The target was Cyclophilin-like domain-containing protein.

Target sequence: MSKKPILINRRALIAAGVATVLLPSLAKAQQGNEPAGQRRTDMKIRMTFGSQTMIATLYDNPSARDFYSMLPLDLTIEDFSSNEKIVHLPRKLTEEGSGPFENEQPYDLCYFKSWGNLALFCAPYEHTGLIRLGRFDEGYEALHIRGEFPVRIEPVR

Starting minibinder: LEELYKEFQRLLAAAKTKEEVNEVFDDHQARLEALKGKGYSDAEVNYYKNQAYEDAPEKNWELS

A model of the two together, with the target as the first chain:
């Protein structure tokens, strides 16, 4: 049984034919990219149902701006599963620039592309058909209140 | 995994209330989640979990 030193041979071939400097530069450029559409903005919204008030801050992405442009809205908030509430929107949002995202957290404010509804998470979730529009800052314990209610969604500031 | 999804579809079709829809959906998601790392990749499992997100909201809407 012998240890093999074969792995270096591929590196030597690459170094002989191509400027390896380009690879580090590409990795650096990719590493420098912010997660698309997850920068917080001044777009705050208030959602009220029953005696509850929730405040969320939207991210800087086309879908979130499209959603914000529709406000105010009077809709219905209801339960789906044990981990989210939903609100059906009167139209679909743009999906421009959307893509997979990471760090799914309770109290994310998302949009479900297939059915055109908001998805307001109050527990861990994992789903690839979502666009994250923002995140709740205040009042998000209200998401645990079961039931179906009229909901008003409006800009703050 | 397809057999579990077909069972989910049958149970979903039989649901009579939104509470039953939520229960059927939650059980399906939990059964699939438990299979990760047991001969199935995360991607395979997540495909069927996402398929349920296509079906269950429609049934929920029908029961409104």
């Amino acid at each position: 049984m012998s240890k093999k030193p074969i792995l270096i041979n591929r590196r030597a071939l690459i170094a002989a034919g191509v400027a390896t400097v380009l690879l580090p530069s590409l990795a650096k450029a990719q590493q420098g990219n912010e997660p698309a559409g997850q920068r917080r903005t001044d777009m705050k919204i208030r959602m009220t149902f029953g005696s509850q008030t929730m405040i969320a801050t939207l991210y800087d992405n086309p879908s979130a701006r499209d959603f914000y442009s529709m406000l105010p809205l009077d809709l219905t908030i209801e339960d789906f599963s044990s981990n989210e509430k939903i609100v059906h929107l009167p139209r679909k949002l743009t999906e421009e620039g959307s893509g997979p995202f990471e760090n799914e957290q309770p109290y994310d404010l998302c949009y479900f592309k297939s059915w055109g509804n908001l998805a307001l998470f109050c527990a861990p979730y994992e789903h690839t058909g979502l666009i994250r529009l923002g995140r709740f800052d205040e009042g998000y314990e209200a998401l645990h209140i079961r039931g179906e209610f009229p909901v008003r969604i409006e800009p703050v500031r | 995994l397809e057999e579990l999804y077909k069972e989910f579809q049958r149970l979903l079709a039989a649901a009579k209330t939104k509470e039953e829809v939520n229960e059927v959906f939650d059980d399906h998601q939990a059964r699939l989640e438990a299979l990760k790392g047991k001969g199935y990749s995360d991607a395979e499992v997540n495909y069927y979990k996402n398929q349920a997100y296509e079906d269950a909201p429609e049934k929920n809407w029908e029961l409104s």

All structures and effects described here came from comparing computer predictions, and none was measured.

## Mutant 1: A56R

The binder's A56, in helix 3, rested against the target's F80. When A56R was evaluated, the mutant was predicted to bind more weakly than the starting design. It could not be placed on the target with confidence, so there were no new contacts to read. A long, charged arginine probably fitted poorly where a methyl group had met an aromatic ring. The starting sequence remained the working design.

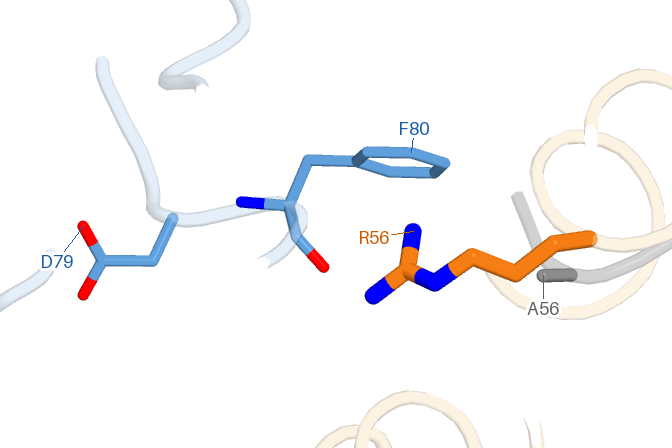
A56R near target D79 and F80, with the old side chain in gray, the new one in orange and target residues in blue. Each close-up shows one of several predicted models, with close polar atoms joined by dashes; the description keeps to bonds found in a majority of the models.

## Mutant 2: N60S

One turn along helix 3, the binder's N60 only grazed the target's E78, D79 and F80. Here is what N60S did in the prediction: it left affinity about unchanged. The shorter serine made no consistent contact with the target, which suggested that the asparagine had been contributing little. The change was not kept.

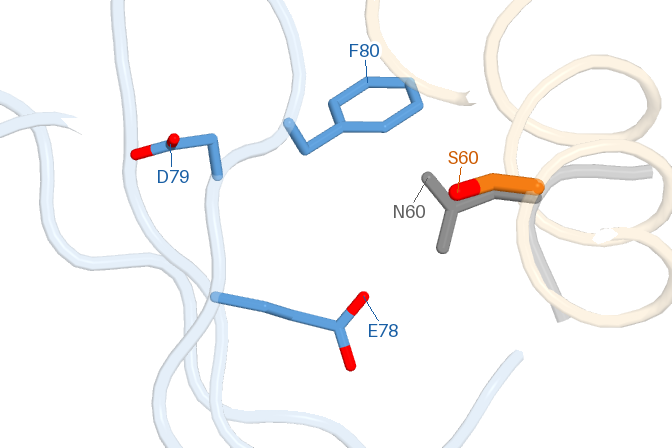
N60S beside target E78, D79 and F80.

## Mutant 3: N22F

In helix 2, the binder's N22 lay against the target's F80 and S81 and hydrogen-bonded to the backbone of S81. Introducing N22F raised the binder's predicted affinity for the target.

The phenylalanine spread across target D79, F80, S81 and S82. Elsewhere, binder N50 gained packing and a backbone hydrogen bond with target T128, while binder D26 lost its hydrogen bond to target S81. A broad ring covering this stretch was apparently worth more than the polar contacts given up. N22F entered the working design.

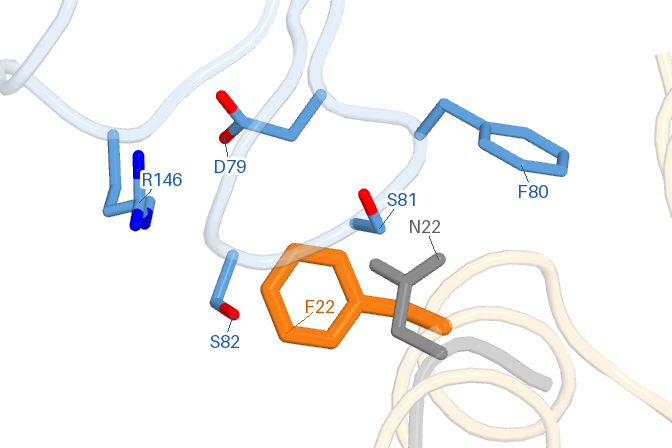
N22F with target D79, F80, S81, S82 and R146.

## Mutant 4: E58R

The binder's E58, in helix 3, leaned on the target's W115. In summary, E58R was a neutral change for predicted binding. Arginine leaned on the same tryptophan despite carrying the opposite charge. Both side chains have a hydrocarbon stem that can lie against a ring, so that stem may have mattered more than the charged tip. The working design kept E58.

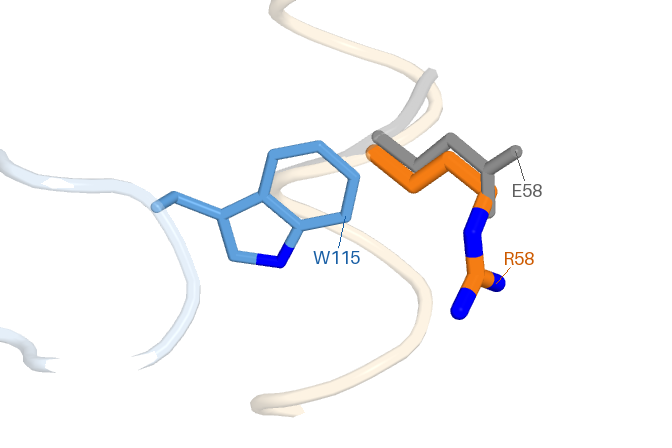
E58R next to target W115.

## Mutant 5: K36E

From a binder loop, K36 formed a salt bridge with the target's E126. With K36E, affinity was expected to fall sharply, and the prediction offered no reliable bound arrangement.

Reversing a charge can both remove an attraction and create a repulsion. Binder E33 already sat close to target E126, so another glutamate plausibly crowded too much negative charge into one place. The change was dropped.

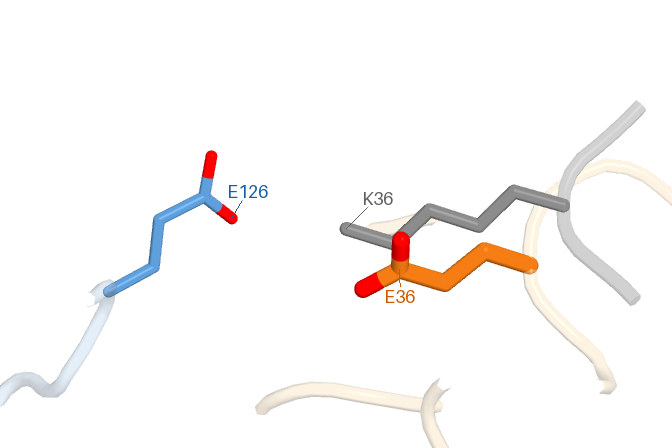
K36E and target E126.

## Mutant 6: F22Y/K36Q/E58Q

These changes fell on binder F22, which covered target D79 through S82, binder K36, which paired with target E126, and binder E58, which touched target W115. Relative to the working design, F22Y/K36Q/E58Q was predicted to be highly detrimental to binding.

The mutant's position on the target was uncertain. Tyrosine adds a hydroxyl that can be costly to bury, and each glutamine removed a charge, but the loss could not be assigned to any single change. None was carried forward.

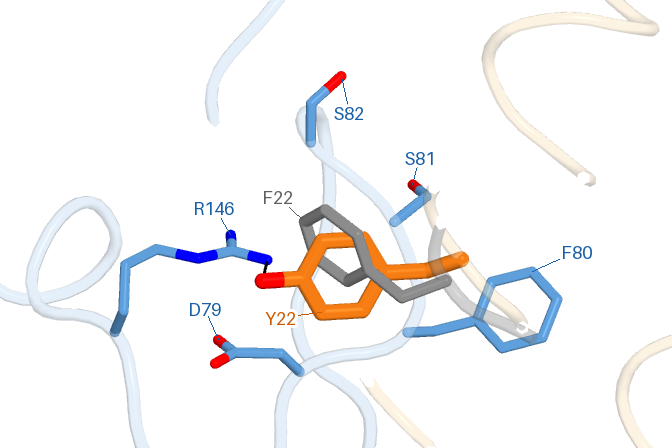
F22Y among target D79, F80, S81, S82 and R146.

## Mutant 7: F22Y/D26N/E58F

The binder's D26, in helix 2, sat against target S81 and S82 and hydrogen-bonded to both the side chain and backbone of S82. Binder F22 lay along target D79 through S82, and binder E58 met target W115. On evaluation, F22Y/D26N/E58F was predicted to bind far more weakly than the working design.

Again, no trustworthy complex emerged. Sharing F22Y with the previous mutant made the tyrosine a suspect, but it was never tried alone, and the other changes could also have been responsible. The working design stayed as it was.

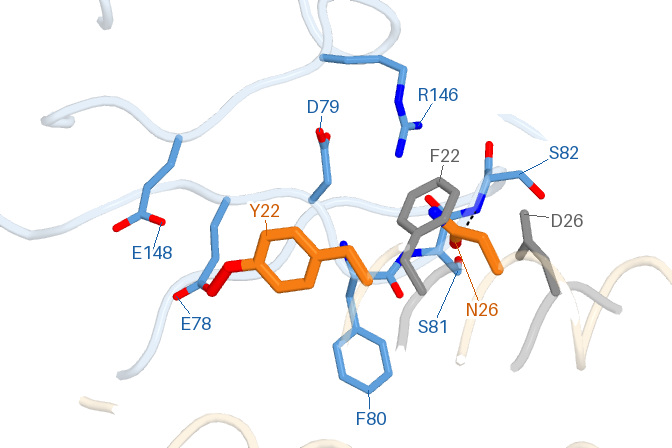
F22Y and D26N with target E78 through S82, R146 and E148.

## Mutant 8: A56R

A56R was tried again, now alongside N22F, in a binder whose A56 still rested on target F80. Here is what it did this time: it greatly lowered predicted affinity. As before, the mutant found no dependable placement. The likeliest reading was that arginine's length and charge did not suit this spot, whichever residue occupied binder position 22. Alanine was retained.

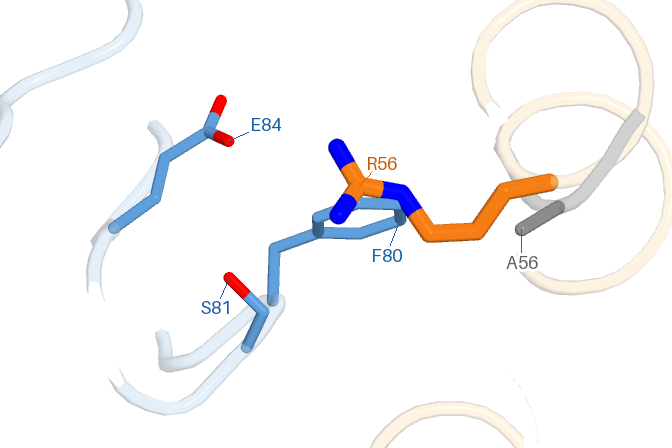
A56R near target F80, S81 and E84, with the mutant laid onto the earlier design's pose.

## Mutant 9: P57H

The binder's P57, in helix 3, sat among the target's aromatic F80, F112 and W115. Introducing P57H raised predicted affinity by a large margin.

Histidine kept those partners and also reached target I86, and the binder shifted on the target. Binder Y53 gained packing and a hydrogen bond with target E84, and binder N50 gained a hydrogen bond to target T128. In exchange, binder K18 lost its salt bridge to target E148, and binder F22 and F25 came away from target S82 and F80, respectively.

A flat imidazole ring plausibly suited the aromatic surroundings, and removing a proline may also have relaxed the helix. The benefit could therefore have come partly from reseating the whole binder. P57H joined N22F in the working design.

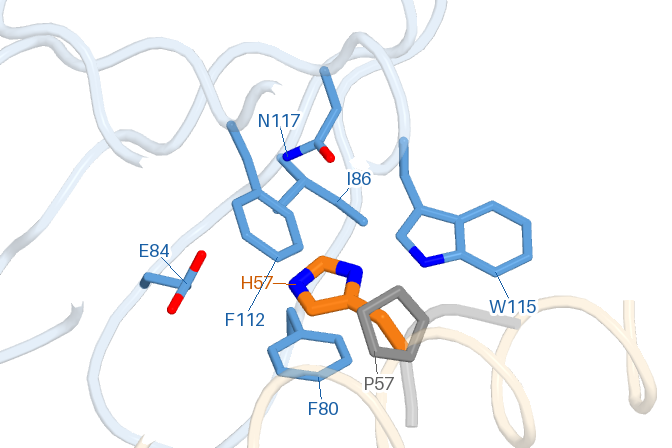
P57H among target F80, E84, I86, F112, W115 and N117.

## Mutant 10: F25K/A56G/N60V

In the shifted binder, F25 of helix 2 touched target S81, while in helix 3, A56 skimmed target F80 and N60 pressed against it. In summary, F25K/A56G/N60V was a large predicted setback.

The lysine lay against target F80 and hydrogen-bonded to S81, the glycine still skimmed F80, and the valine kept contact with that ring. Binder K18 even recovered its salt bridge with target E148. These contacts did not explain the loss. Glycine's tendency to destabilize helices was one possibility, though it was not tested separately. The set was discarded.

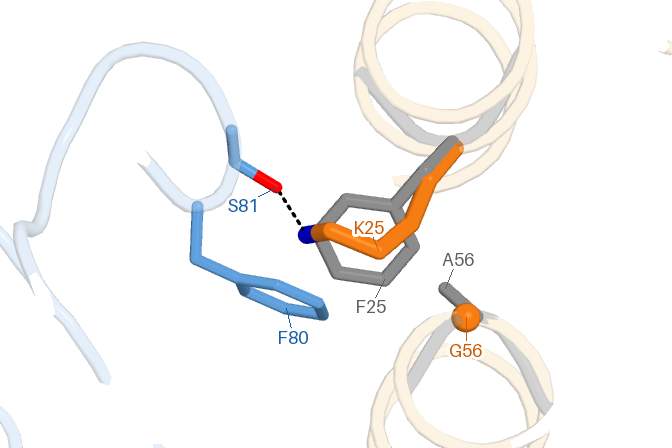
F25K and A56G by target F80 and S81, with the old binder laid onto the new pose.

## Mutant 11: Y53E

The binder's Y53, in helix 3, nestled against target F80, E84, F112 and H127 and hydrogen-bonded to E84. With Y53E in place, affinity was expected to decrease steeply.

The glutamate retained packing only with target H127 and brought its negative charge near target E84. The binder shifted, and its F22 and F25 picked up contacts, but its D26 lost packing with target S81 and its N50 lost packing and a backbone hydrogen bond with target T128. Lost aromatic packing and added repulsion probably both contributed. Y53 stayed.

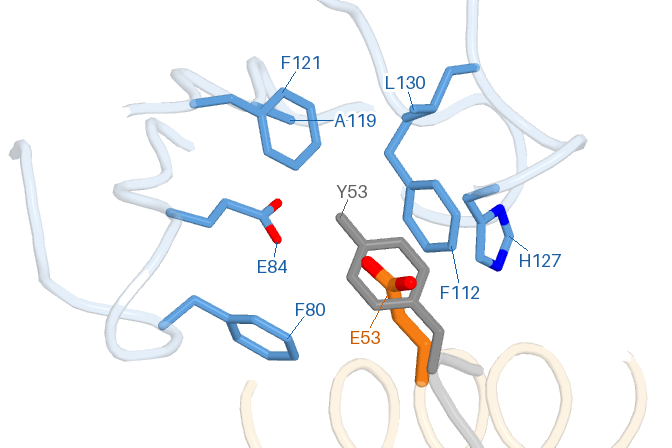
Y53E with target F80, E84, F112, A119, F121, H127 and L130.

## Mutant 12: F22H/F25L/H57Q

Before these changes, binder F22 covered target D79 through S81, binder F25 touched target S81, and binder H57 met target F80, I86, F112 and W115. Compared with the working design, F22H/F25L/H57Q was predicted to be very harmful to binding.

The new H22 contacted target D79 and F80 and hydrogen-bonded to their backbone, L25 lay on target F80, and Q57 kept the aromatic partners but missed target I86. Smaller or more polar side chains may have covered the surface less well, although their separate effects were unknown. None was adopted.

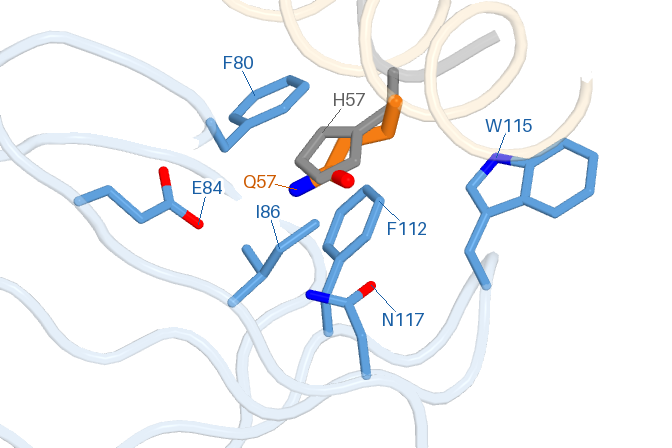
H57Q with target F80, E84, I86, F112, W115 and N117.

## Mutant 13: A56V/E58R/W61Y

Along binder helix 3, A56 only brushed target F80, E58 rested on target W115, and W61 touched target H88 and W115. When evaluated, A56V/E58R/W61Y was predicted to bind more strongly than the working design.

The valine made fuller contact with target F80, while the arginine and tyrosine both lay against target W115, without the H88 contact. Binder F22 and D26 gained packing with target S82, and binder F25 regained target F80 as binder N60 lost it.

A modestly larger hydrophobic side chain at position 56 was an appealing explanation, since E58R alone had been neutral in an earlier design. However, neither A56V nor W61Y was isolated, so the credit belonged to the set. All three changes entered the working design.

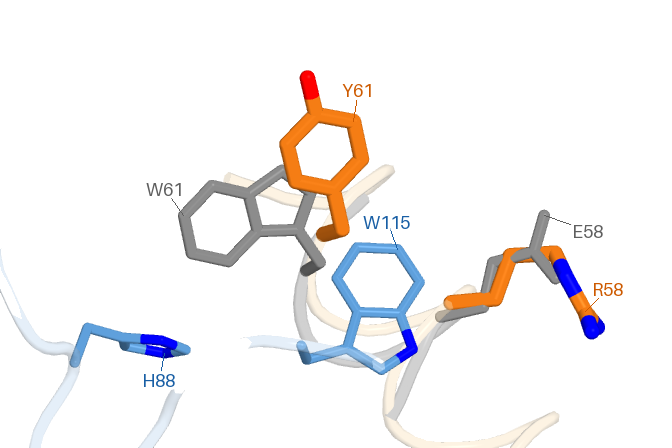
W61Y and E58R beside target H88 and W115.

## Mutant 14: Y53L

Binder Y53 still contacted target F80, F112 and H127, as well as E84, its hydrogen-bond partner. Here is what Y53L did to the binder: it lowered modelled affinity.

Leucine preserved the contacts with the target's rings but no longer reached E84. Binder N50 also lost packing with target H127 and T128 and its bond to the T128 backbone. Hydrophobic bulk seemed to do only part of tyrosine's job, consistent with a milder loss than glutamate had caused. The tyrosine was kept.

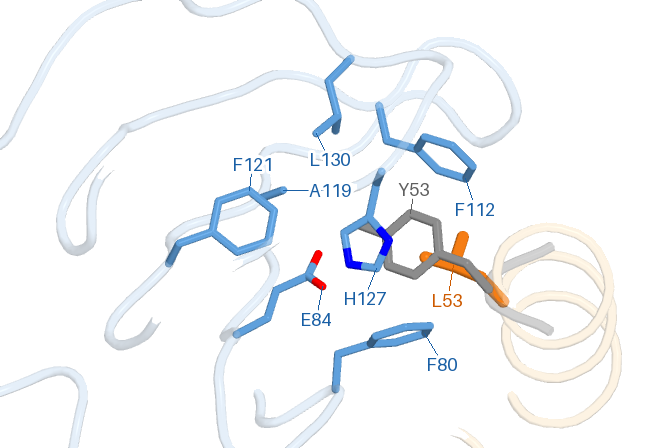
Y53L among target F80, E84, F112, A119, F121, H127 and L130.

## Mutant 15: D26Y

In helix 2, binder D26 sat against target S81 and S82, hydrogen-bonding to the side chain and backbone of S82. Introducing D26Y greatly lowered computed affinity.

The tyrosine touched target S82 but made neither hydrogen bond, and binder N50 lost contact with target H127. A compact carboxylate can accept bonds from both a serine hydroxyl and a backbone amide, an arrangement the bulky ring presumably could not reproduce. D26 remained.

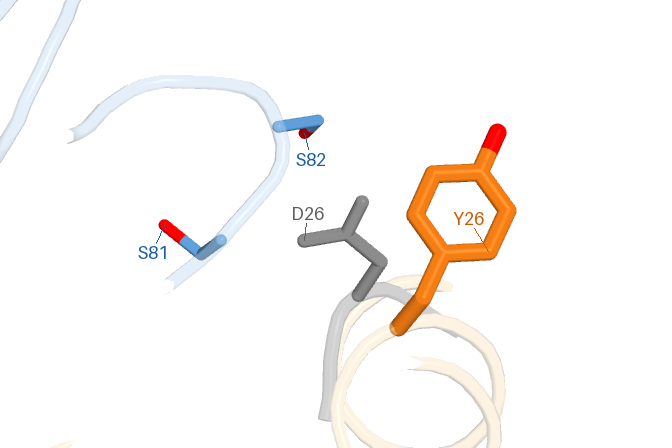
D26Y next to target S81 and S82.

## Mutant 16: K36N

The binder's loop residue K36 still formed its salt bridge with target E126. In summary, K36N was a neutral change in predicted affinity.

Asparagine had no lasting contact with the target, and binder N50 lost its packing with target H127. The salt bridge thus appeared dispensable here, suggesting that K36E had suffered mainly from the added negative charge. K36N was not carried forward.

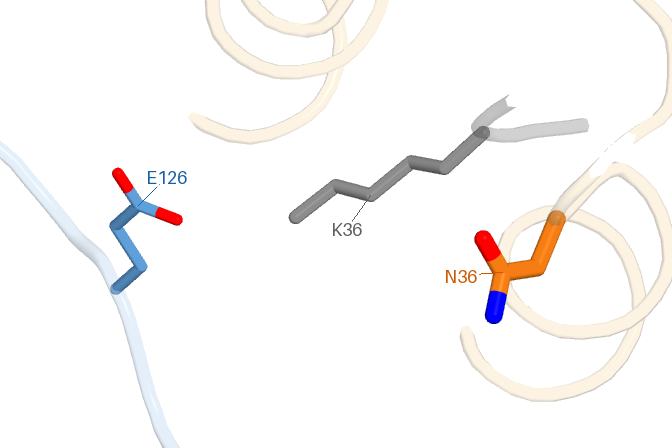
K36N and target E126.

## The resulting design and the target's preferences

The best design carried N22F/A56V/P57H/E58R/W61Y. It had a confidently modelled interface and was predicted to bind far better than the starting minibinder.

Final sequence: LEELYKEFQRLLAAAKTKEEVFEVFDDHQARLEALKGKGYSDAEVNYYKNQAYEDVHRKNYELS

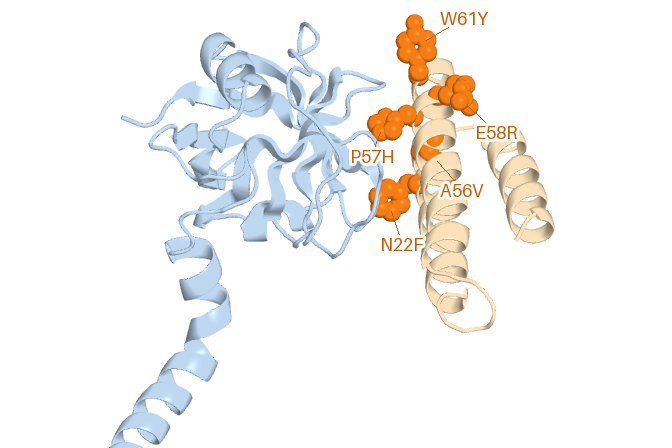
The whole final complex, with the target in pale blue, the binder in pale orange and side chains that differ from the start as orange spheres.

The predictions favored a binder that covered the target's F80, F112 and W115 while satisfying nearby polar groups. On binder helix 2, that meant phenylalanine at 22 across target D79 through S82, and a compact hydrogen-bond acceptor, aspartate, at 26 facing target S82. On helix 3, it meant tyrosine at 53, combining ring packing with a bond to target E84, and histidine in place of proline at 57. Binder V56, R58 and Y61 were favored as a group, while N60S, K36N and E58R each made little difference alone.

The predictions disfavored negative charge at binder position 36 or 53, near target E126 and E84, as well as arginine at 56, leucine at 53 and tyrosine at 26. Combinations that replaced binder F22 or F25 also fared poorly, though the responsible changes remained unresolved.